A binder for this site must handle charge and nonpolar surface at once. The target, UPF0235 protein A2731_00670 from candidate-phyla bacteria, presents strands on which the basic K8, K62 and R72 and the acidic D4 and E59 mingle with the hydrophobic L6, I61 and L70. Covering the hydrophobic residues risks stripping water from charged neighbours, which then need partners of their own.

Target sequence: MTKDILIKVTPGASRDKIIEETENYLKIKIKATPTKGRANKALIKFLAEKYKIPASQIEIIKGLTSRNKLVRIYFI

The starting binder is an antibody Fv: VH: EVQLVQSGGGLVKPGGSLRLSCAASGITLSNYGMSWVRQAPGKGLEWVSVIERRGNTDYADSVKGRFTISRDNSKNTLYLQMNSLRAEDTAVYYCARDEYDKETDKYKAYWGQGTLVTVSS VL: DIQMTQSPSSLSASVGDRVTITCRASQSPIDFLNWYQQKPGKAPKLLIYAASKLQSGVPSRFSGSGSETEFTLTISSLHPDDFATYYCQQSWGSGRWTFGQGTKVEIK

This is the structural model for those sequences.
């Protein structure tokens, strides 16, 4: 079972937080990082904690270098 | 160079079955999401099915329960098994790679040449 | 599912004309929106990805614009090679794609 979520990531926050959430969309602020690879890891960690699942069950399937990301969550 | 070469179409009676094939060269299919898209004569494009990198699948409501997408990684080939065929399944069927390449973060579309399926009594 | 409504369904135009095709989404695909060109008997060809980005090898007379739920494909000066059918497509990854109904661009 999987769920796809559109995520708009806004950098520049002092803390990670959700700005808007609907069934299939999240707008979030991520604490600023110097590289996109680190921002993506921070996003995956945030979602893993939010959904209480291992990070291995979260995949950015599109938009690795974009603020607009398609993320797939695998529920076992 | 990347090629998607399709085969397996033809004429079949209602209630019959066909298996479509899409053989890839120049890419490893299991690294990408792969889709089937169909186009009835004189009509627009309609998404049919997807198989994702990790193997999960999804289907359009119109074909769910009748069609099965799969791939054989040893043959680098995508399949669409079509059962309980109906006249409205008559279309040209395309296989297509997901246009987004996760490894390079680049976009490029790859489509097969299309295979005609005709369902007629 | 995100429904894509495309207008017009067809248009007639002359070489050199500016052509505009509109696509509306039932909910925002953000910028996961593609434009395809298709000629009879051929597979669709990607023109625009991520709403506004021009695919490699596509002439600069093609452009995409729009945001939220309304998107536009523009051909600034129509060439004979541009008579074809055009489709918008929401590209929600490799998931459940949906296409507009198509716009046939014909020679006047």
């Amino acid at each position: 079972m999987t769920k796809d979520i559109l995520i708009k990531v806004t950098p520049g926050a002092s803390r990670d937080k959700i700005i808007e959430e609907t069934e299939n969309y999240l707008k979030i602020k991520i604490k600023a990082t110097p590289t996109k690879g680190r921002a993506n890891k921070a996003l995956i960690k945030f979602l893993a904690e939010k959904y209480k699942i291992p990070a291995s069950q979260i995949e950015i399937i599109k938009g690795l270098t974009s603020r607009n990301k398609l993320v797939r969550i695998y529920f076992i | 160079e990347v090629q998607l070469v399709q085969s397996g179409g033809g004429l079949v009676k209602p209630g019959g079955s066909l298996r479509l094939s899409c053989a890839a060269s120049g890419i490893t299919l299991s690294n990408y999401g792969m889709s089937w898209v169909r186009q009835a004569p004189g009509k627009g494009l309609e998404w049919v099915s997807v198989i994702e990198r990790r193997g999960n699948t999804d289907y359009a409501d119109s074909v769910k329960g009748r069609f099965t997408i799969s791939r054989d990684n040893s043959k680098n080939t995508l399949y669409l098994q079509m059962n309980s065929l109906r006249a409205e399944d008559t279309a040209v069927y395309y296989c297509a790679r997901d246009e987004y390449d996760k490894e390079t973060d680049k976009y490029k579309a790859y489509w097969g040449q299309g295979t005609l399926v005709t369902v007629s009594s | 599912d995100i429904q894509m409504t495309q207008s017009p369904s067809s248009l007639s135009a002359s070489v050199g004309d500016r052509v505009t095709i509109t696509c509306r989404a039932s909910q925002s695909p953000i910028d996961f929106l593609n434009w395809y060109q298709q000629k009879p008997g051929k597979a669709p060809k990607l023109l625009i990805y991520a709403a506004s980005k021009l695919q490699s090898g596509v002439p600069s007379r093609f452009s995409g614009s729009g945001s939220e739920t309304e998107f536009t494909l523009t051909i600034s000066s129509l060439h004979p090679d541009d008579f074809a059918t055009y489709y918008c497509q929401q590209s929600w990854g490799s998931g459940r794609w949906t296409f507009g109904q198509g716009t046939k661009v014909e020679i006047k």

Binder residues carry HC (heavy chain) or LC (light chain), and residues without a prefix are the target's. Numbering is sequential along each chain. Every trial mutates the template, the best design so far. The structures and binding effects may be plausible, but all are computed rather than measured.

## Trial 1

HC Y100->V/LC F32->T is expected to weaken binding. In the template, HC Y100 of CDR-H3 rests against I61 and K62 and hydrogen-bonds to the backbone of G63 and L64. LC F32 of CDR-L1 covers L6, K62, K69 and L70. The variant has no reliable pose. Small branched side chains probably cannot replace these broad rings, though either loss could be responsible.

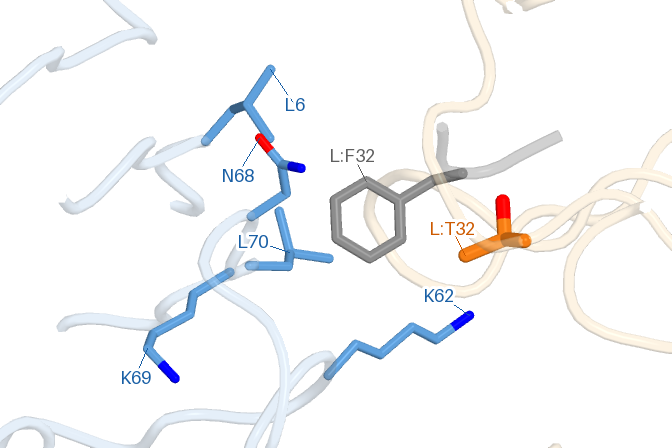
LC F32->T near target L6, K62 and L70, with the old side chain gray, the new one orange and target residues blue. Throughout, dashed lines are the polar contacts of just the one model drawn; some don't hold up in repeat predictions, and the text doesn't count them.

## Trial 2

With HC E52->L/HC Y107->E, modelled binding holds about steady. HC L52, in CDR-H2, still lies against R72 but cannot form the glutamate's salt bridge. HC E107 gains one with K62, while the bridges from HC E99 to K62 and HC R54 to E59 disappear. Gains and losses may cancel, and the template stays.

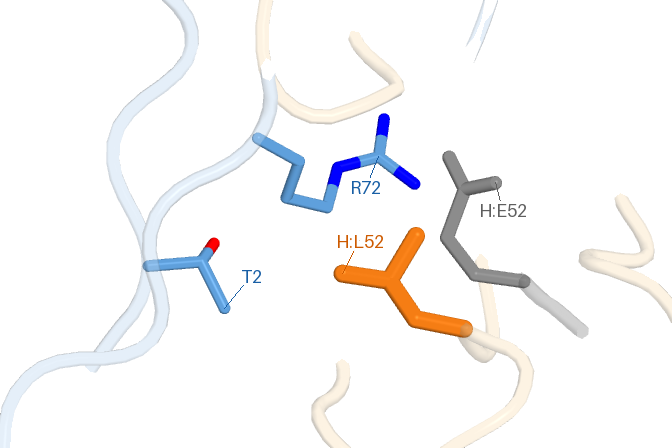
HC E52->L beside target T2 and R72.

## Trial 3

The predicted change for LC F32->T/LC S91->Q is a decrease in binding. LC S91, in CDR-L3, hydrogen-bonds to K62 through both backbone and side chain. Glutamine may be too long for that arrangement, and the neighbouring ring is gone too. The variant cannot be placed with confidence.

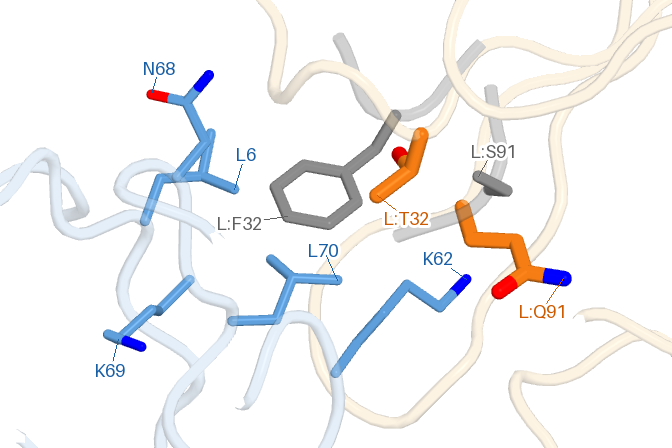
LC F32->T/LC S91->Q laid onto the template's pose, near target L6, K62 and L70.

## Trial 4

Introducing HC E52->D/HC D105->S is predicted to lower binding. Aspartate keeps the charge that pairs with R72 but shortens its reach. Serine likewise shortens HC D105, the CDR-H3 residue that touches and hydrogen-bonds to T65. Either partner may now be too distant, but no dependable pose shows which.

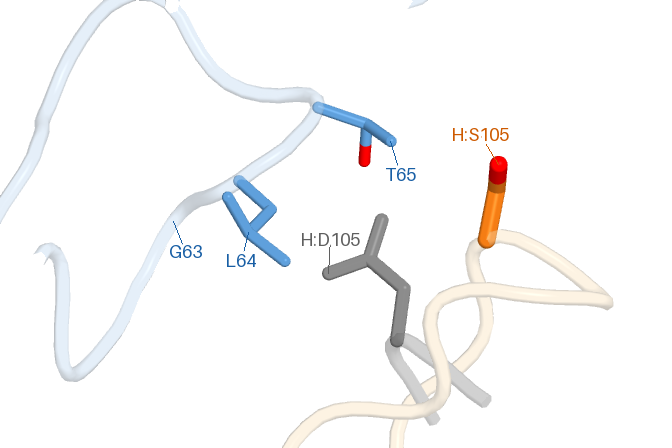
HC D105->S beside target G63, L64 and T65.

## Trial 5

LC D31->E/LC F32->V is expected to weaken binding. LC D31 sits against N68 and hydrogen-bonds to it, a geometry that an extra methylene could upset. Valine is hydrophobic but offers L6 and L70 much less surface than phenylalanine. The pose is uncertain, so both explanations are inferences.

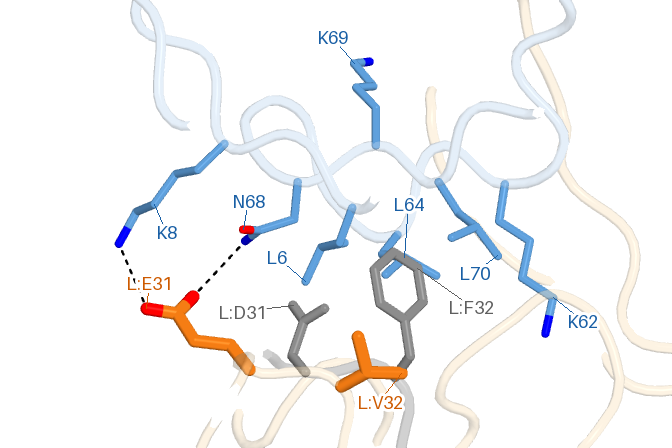
LC D31->E/LC F32->V near target L6, N68 and L70.

## Trial 6

With HC N56->F/LC P29->V, modelled binding rises, and both mutations enter the template. HC N56 only grazes T2, R72 and Y74, and the phenylalanine finds no lasting contact. LC V29, like the proline, just brushes L6. Elsewhere, LC I30 reaches K8, framework residue LC E68 forms a salt bridge with it, and LC W92 leaves D4. The benefit may be indirect, since the mutated residues' own contacts do not explain it.

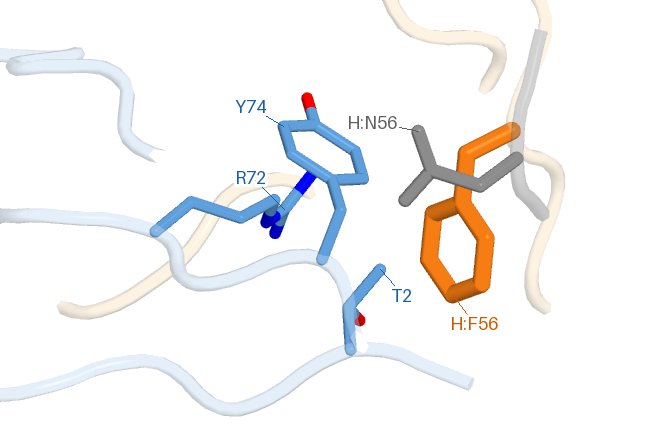
HC N56->F near target T2, R72 and Y74.

## Trial 7

The predicted change in binding for LC W92->F is essentially none. The smaller CDR-L3 ring keeps L6 and L70 and exchanges N24 for D4. The full indole appears dispensable, but the template is unchanged.

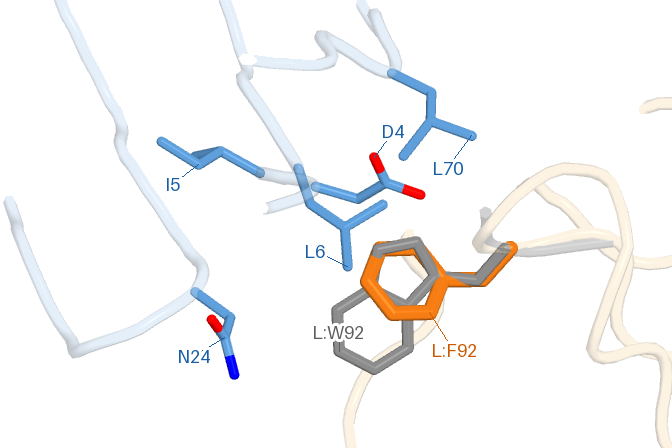
LC W92->F among target D4, L6, N24 and L70.

## Trial 8

Introducing HC D105->S/LC S28->T/LC D31->S/LC S91->A is predicted to lower binding sharply. LC S28 hardly meets L6, but the others make hydrogen bonds: HC D105 to T65 and the L64 backbone, LC D31 to N68, and LC S91 to K62. Removing two carboxylates and a hydroxyl together plausibly undoes this network, and no convincing pose emerges.

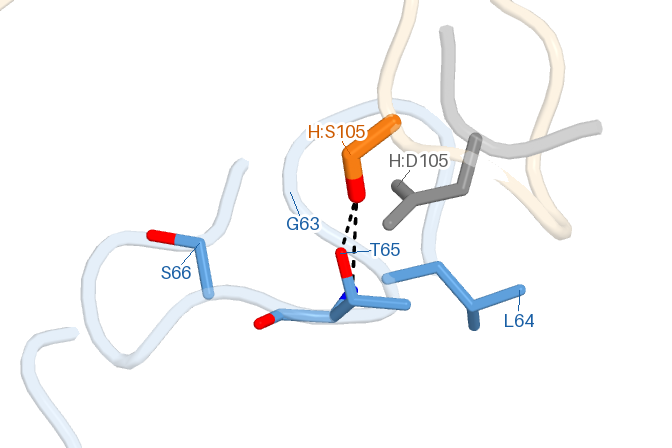
HC D105->S beside target L64, T65 and S66.

## Trial 9

HC R53->S/HC F56->I/HC Y107->L/LC S91->R is expected to weaken binding greatly. HC F56 and HC Y107 have little target contact to lose. Serine, however, cannot replace the salt bridge from HC R53 to E59, and LC R91 would put a bulky positive group beside K62. These are likely causes, though the complex is too uncertain to confirm them.

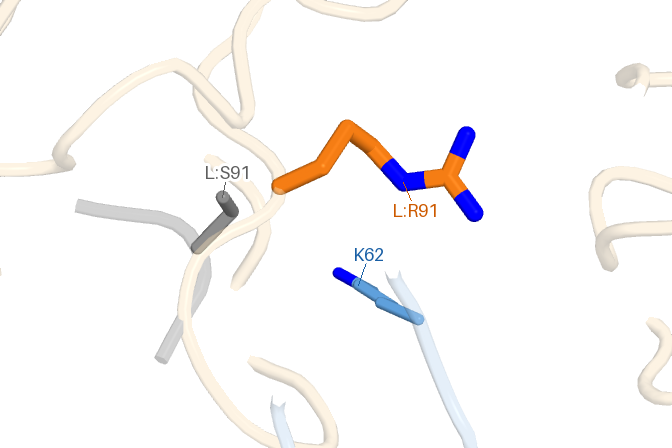
LC S91->R beside target K62.

## Trial 10

With LC W92->F/LC G93->I, modelled binding drops. LC F92 again holds L6 and L70. LC G93 only skims D4, L70 and R72, whereas isoleucine presses against I61 and K62. Since the phenylalanine alone is neutral, isoleucine is the probable cause. Despite its new contacts, it may strain a loop that needs glycine's flexibility.

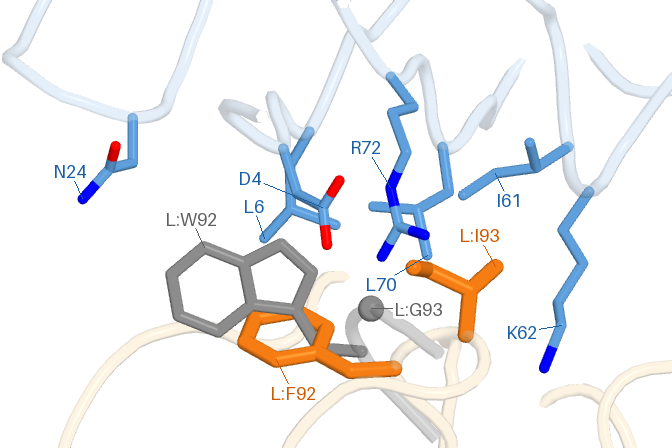
LC W92->F/LC G93->I near target L6, I61, K62 and L70.

## Trial 11

The predicted change for HC D105->P/LC G93->A is a large decrease in binding, with no trustworthy pose. Proline lacks the carboxylate suited to hydrogen bonding at L64 and T65, and it constrains the backbone. Even alanine may crowd the glycine's place in CDR-L3. The two effects cannot be separated.

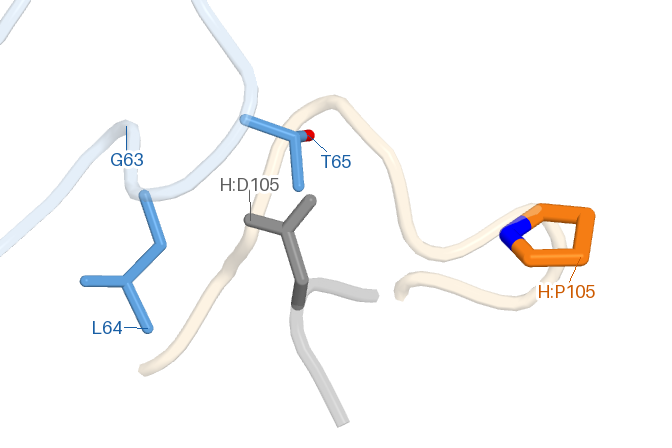
HC D105->P laid onto the template's pose, beside target G63, L64 and T65.

## Trial 12

Introducing HC G33->E/HC A109->T/LC I30->L/LC S94->N is predicted to raise binding, and all four are carried forward. HC E33, in CDR-H1, makes a salt bridge with R72 where glycine had no stable contact. LC N94 turns a glancing approach into a hydrogen bond with the D4 backbone. LC L30 keeps L6, Y25 and N68 while trading K8 for I7, and HC position 109 stays clear of the target. The new polar pairings are plausible contributors, but neither is tested alone.

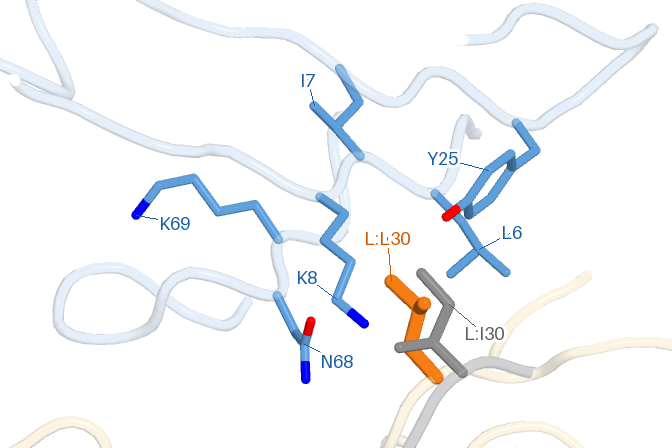
LC I30->L among target L6, I7, K8, Y25 and N68.

## Trial 13

LC L30->Q/LC D31->H is expected to weaken binding severely. Glutamine brings a polar amide to the largely nonpolar patch of L6, I7 and Y25, and histidine changes the shape and charge offered to N68. Either could disrupt the fit of CDR-L1, and the variant's position is left unresolved.

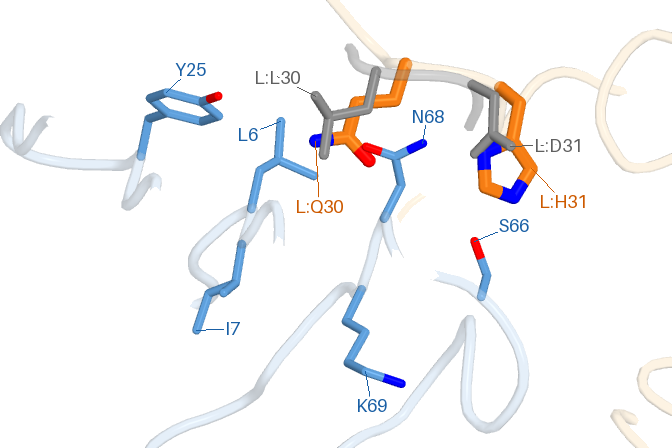
LC L30->Q/LC D31->H near target L6, I7, Y25 and N68.

## Trial 14

With LC D31->Q/LC F32->W, modelled binding drops. LC Q31 preserves the contact and hydrogen bond with N68. Tryptophan touches only K62 and G63, giving up L6, N68, K69 and L70. HC D98 also loses its salt bridge to K62, and HC D105 lets go of T65, although HC F56 gains M1 and HC K102 bonds to the I60 backbone. The larger ring probably fits poorly and shifts the interface.

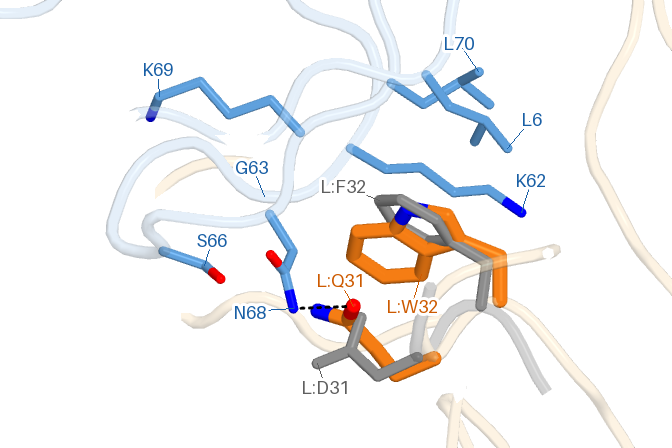
LC D31->Q/LC F32->W near target L6, K62, G63, N68 and L70.

## Trial 15

The predicted change for LC W92->H is an increase in binding, and it joins the template. Histidine keeps L6 but releases N24 and L70, while HC F56 picks up M1. A smaller, more polar ring may suit a position near the charged D4, but the contacts alone do not account for the gain.

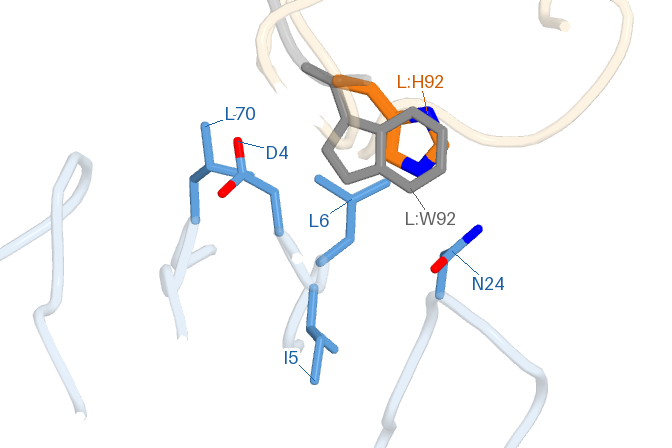
LC W92->H near target D4, L6, N24 and L70.

## Trial 16

Introducing LC V29->P is predicted to leave binding about the same, so valine stays. Both residues merely graze L6. The salt bridge from LC E68 to K8 is lost, and HC E52 gains a hydrogen bond to Y74. Restoring the starting proline costs little, suggesting that valine is not essential in this template.

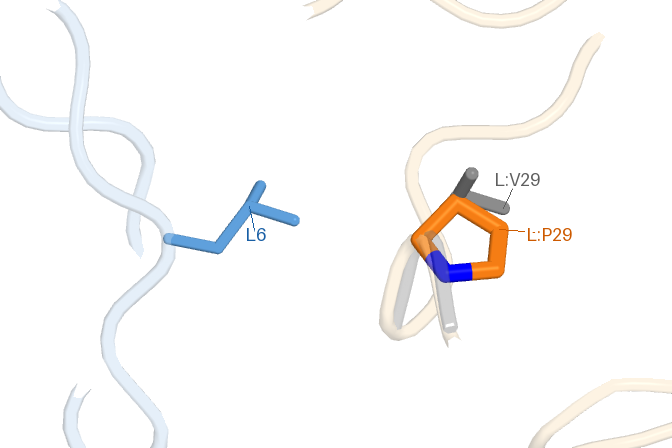
LC V29->P beside target L6.

## Trial 17

HC F56->W is expected to leave binding much as it is. Both rings lie against M1, T2 and Y74, and HC E52 again gains its bond to Y74. The extra ring area seems to add little, and phenylalanine is kept.

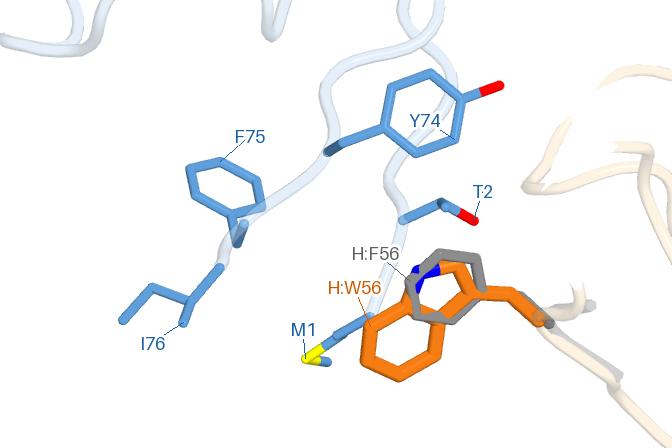
HC F56->W against target M1, T2 and Y74.

## What the target wants

The best design comes from trial 15 and carries HC G33->E/HC N56->F/HC A109->T/LC P29->V/LC I30->L/LC W92->H/LC S94->N. It is predicted to bind far better than the start, with moderate confidence in its modelled interface.

Final sequence: VH: EVQLVQSGGGLVKPGGSLRLSCAASGITLSNYEMSWVRQAPGKGLEWVSVIERRGFTDYADSVKGRFTISRDNSKNTLYLQMNSLRAEDTAVYYCARDEYDKETDKYKTYWGQGTLVTVSS VL: DIQMTQSPSSLSASVGDRVTITCRASQSVLDFLNWYQQKPGKAPKLLIYAASKLQSGVPSRFSGSGSETEFTLTISSLHPDDFATYYCQQSHGNGRWTFGQGTKVEIK

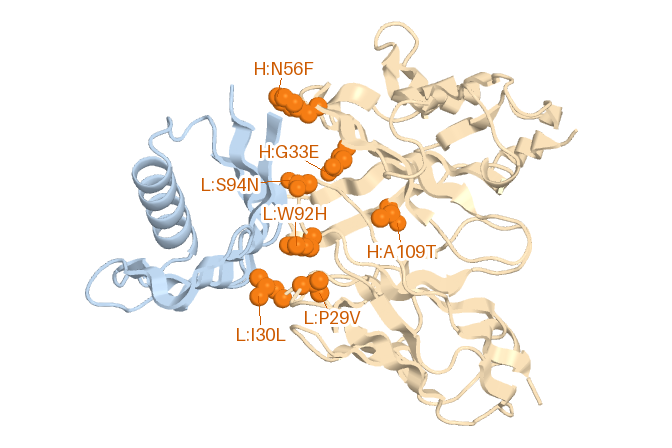
The final complex, with the target pale blue, the binder pale orange and side chains that differ from the start as orange spheres.

The predictions favor well-fitted nonpolar contacts: LC F32 across L6, K62 and L70, an aliphatic LC L30 against L6 and Y25, and HC Y100 along I61, K62 and L64. Histidine does best among the rings tried at LC 92, while HC 56 accepts phenylalanine or tryptophan.

Around these, they favor complementary charges: HC E33 and HC E52 with R72, HC D98 with K62, LC E68 with K8, and HC R53 with E59. Hydrogen bonds from HC D105 to T65, LC D31 to N68, and the LC N94 and LC G95 backbone to D4 complete the interface.

They disfavor shrinking or enlarging LC F32, making LC 30 polar, removing the aspartate at HC 105, and replacing the small LC S91 or LC G93. These cautions rest on combined mutations, so they are firmer for the combinations than for any single residue.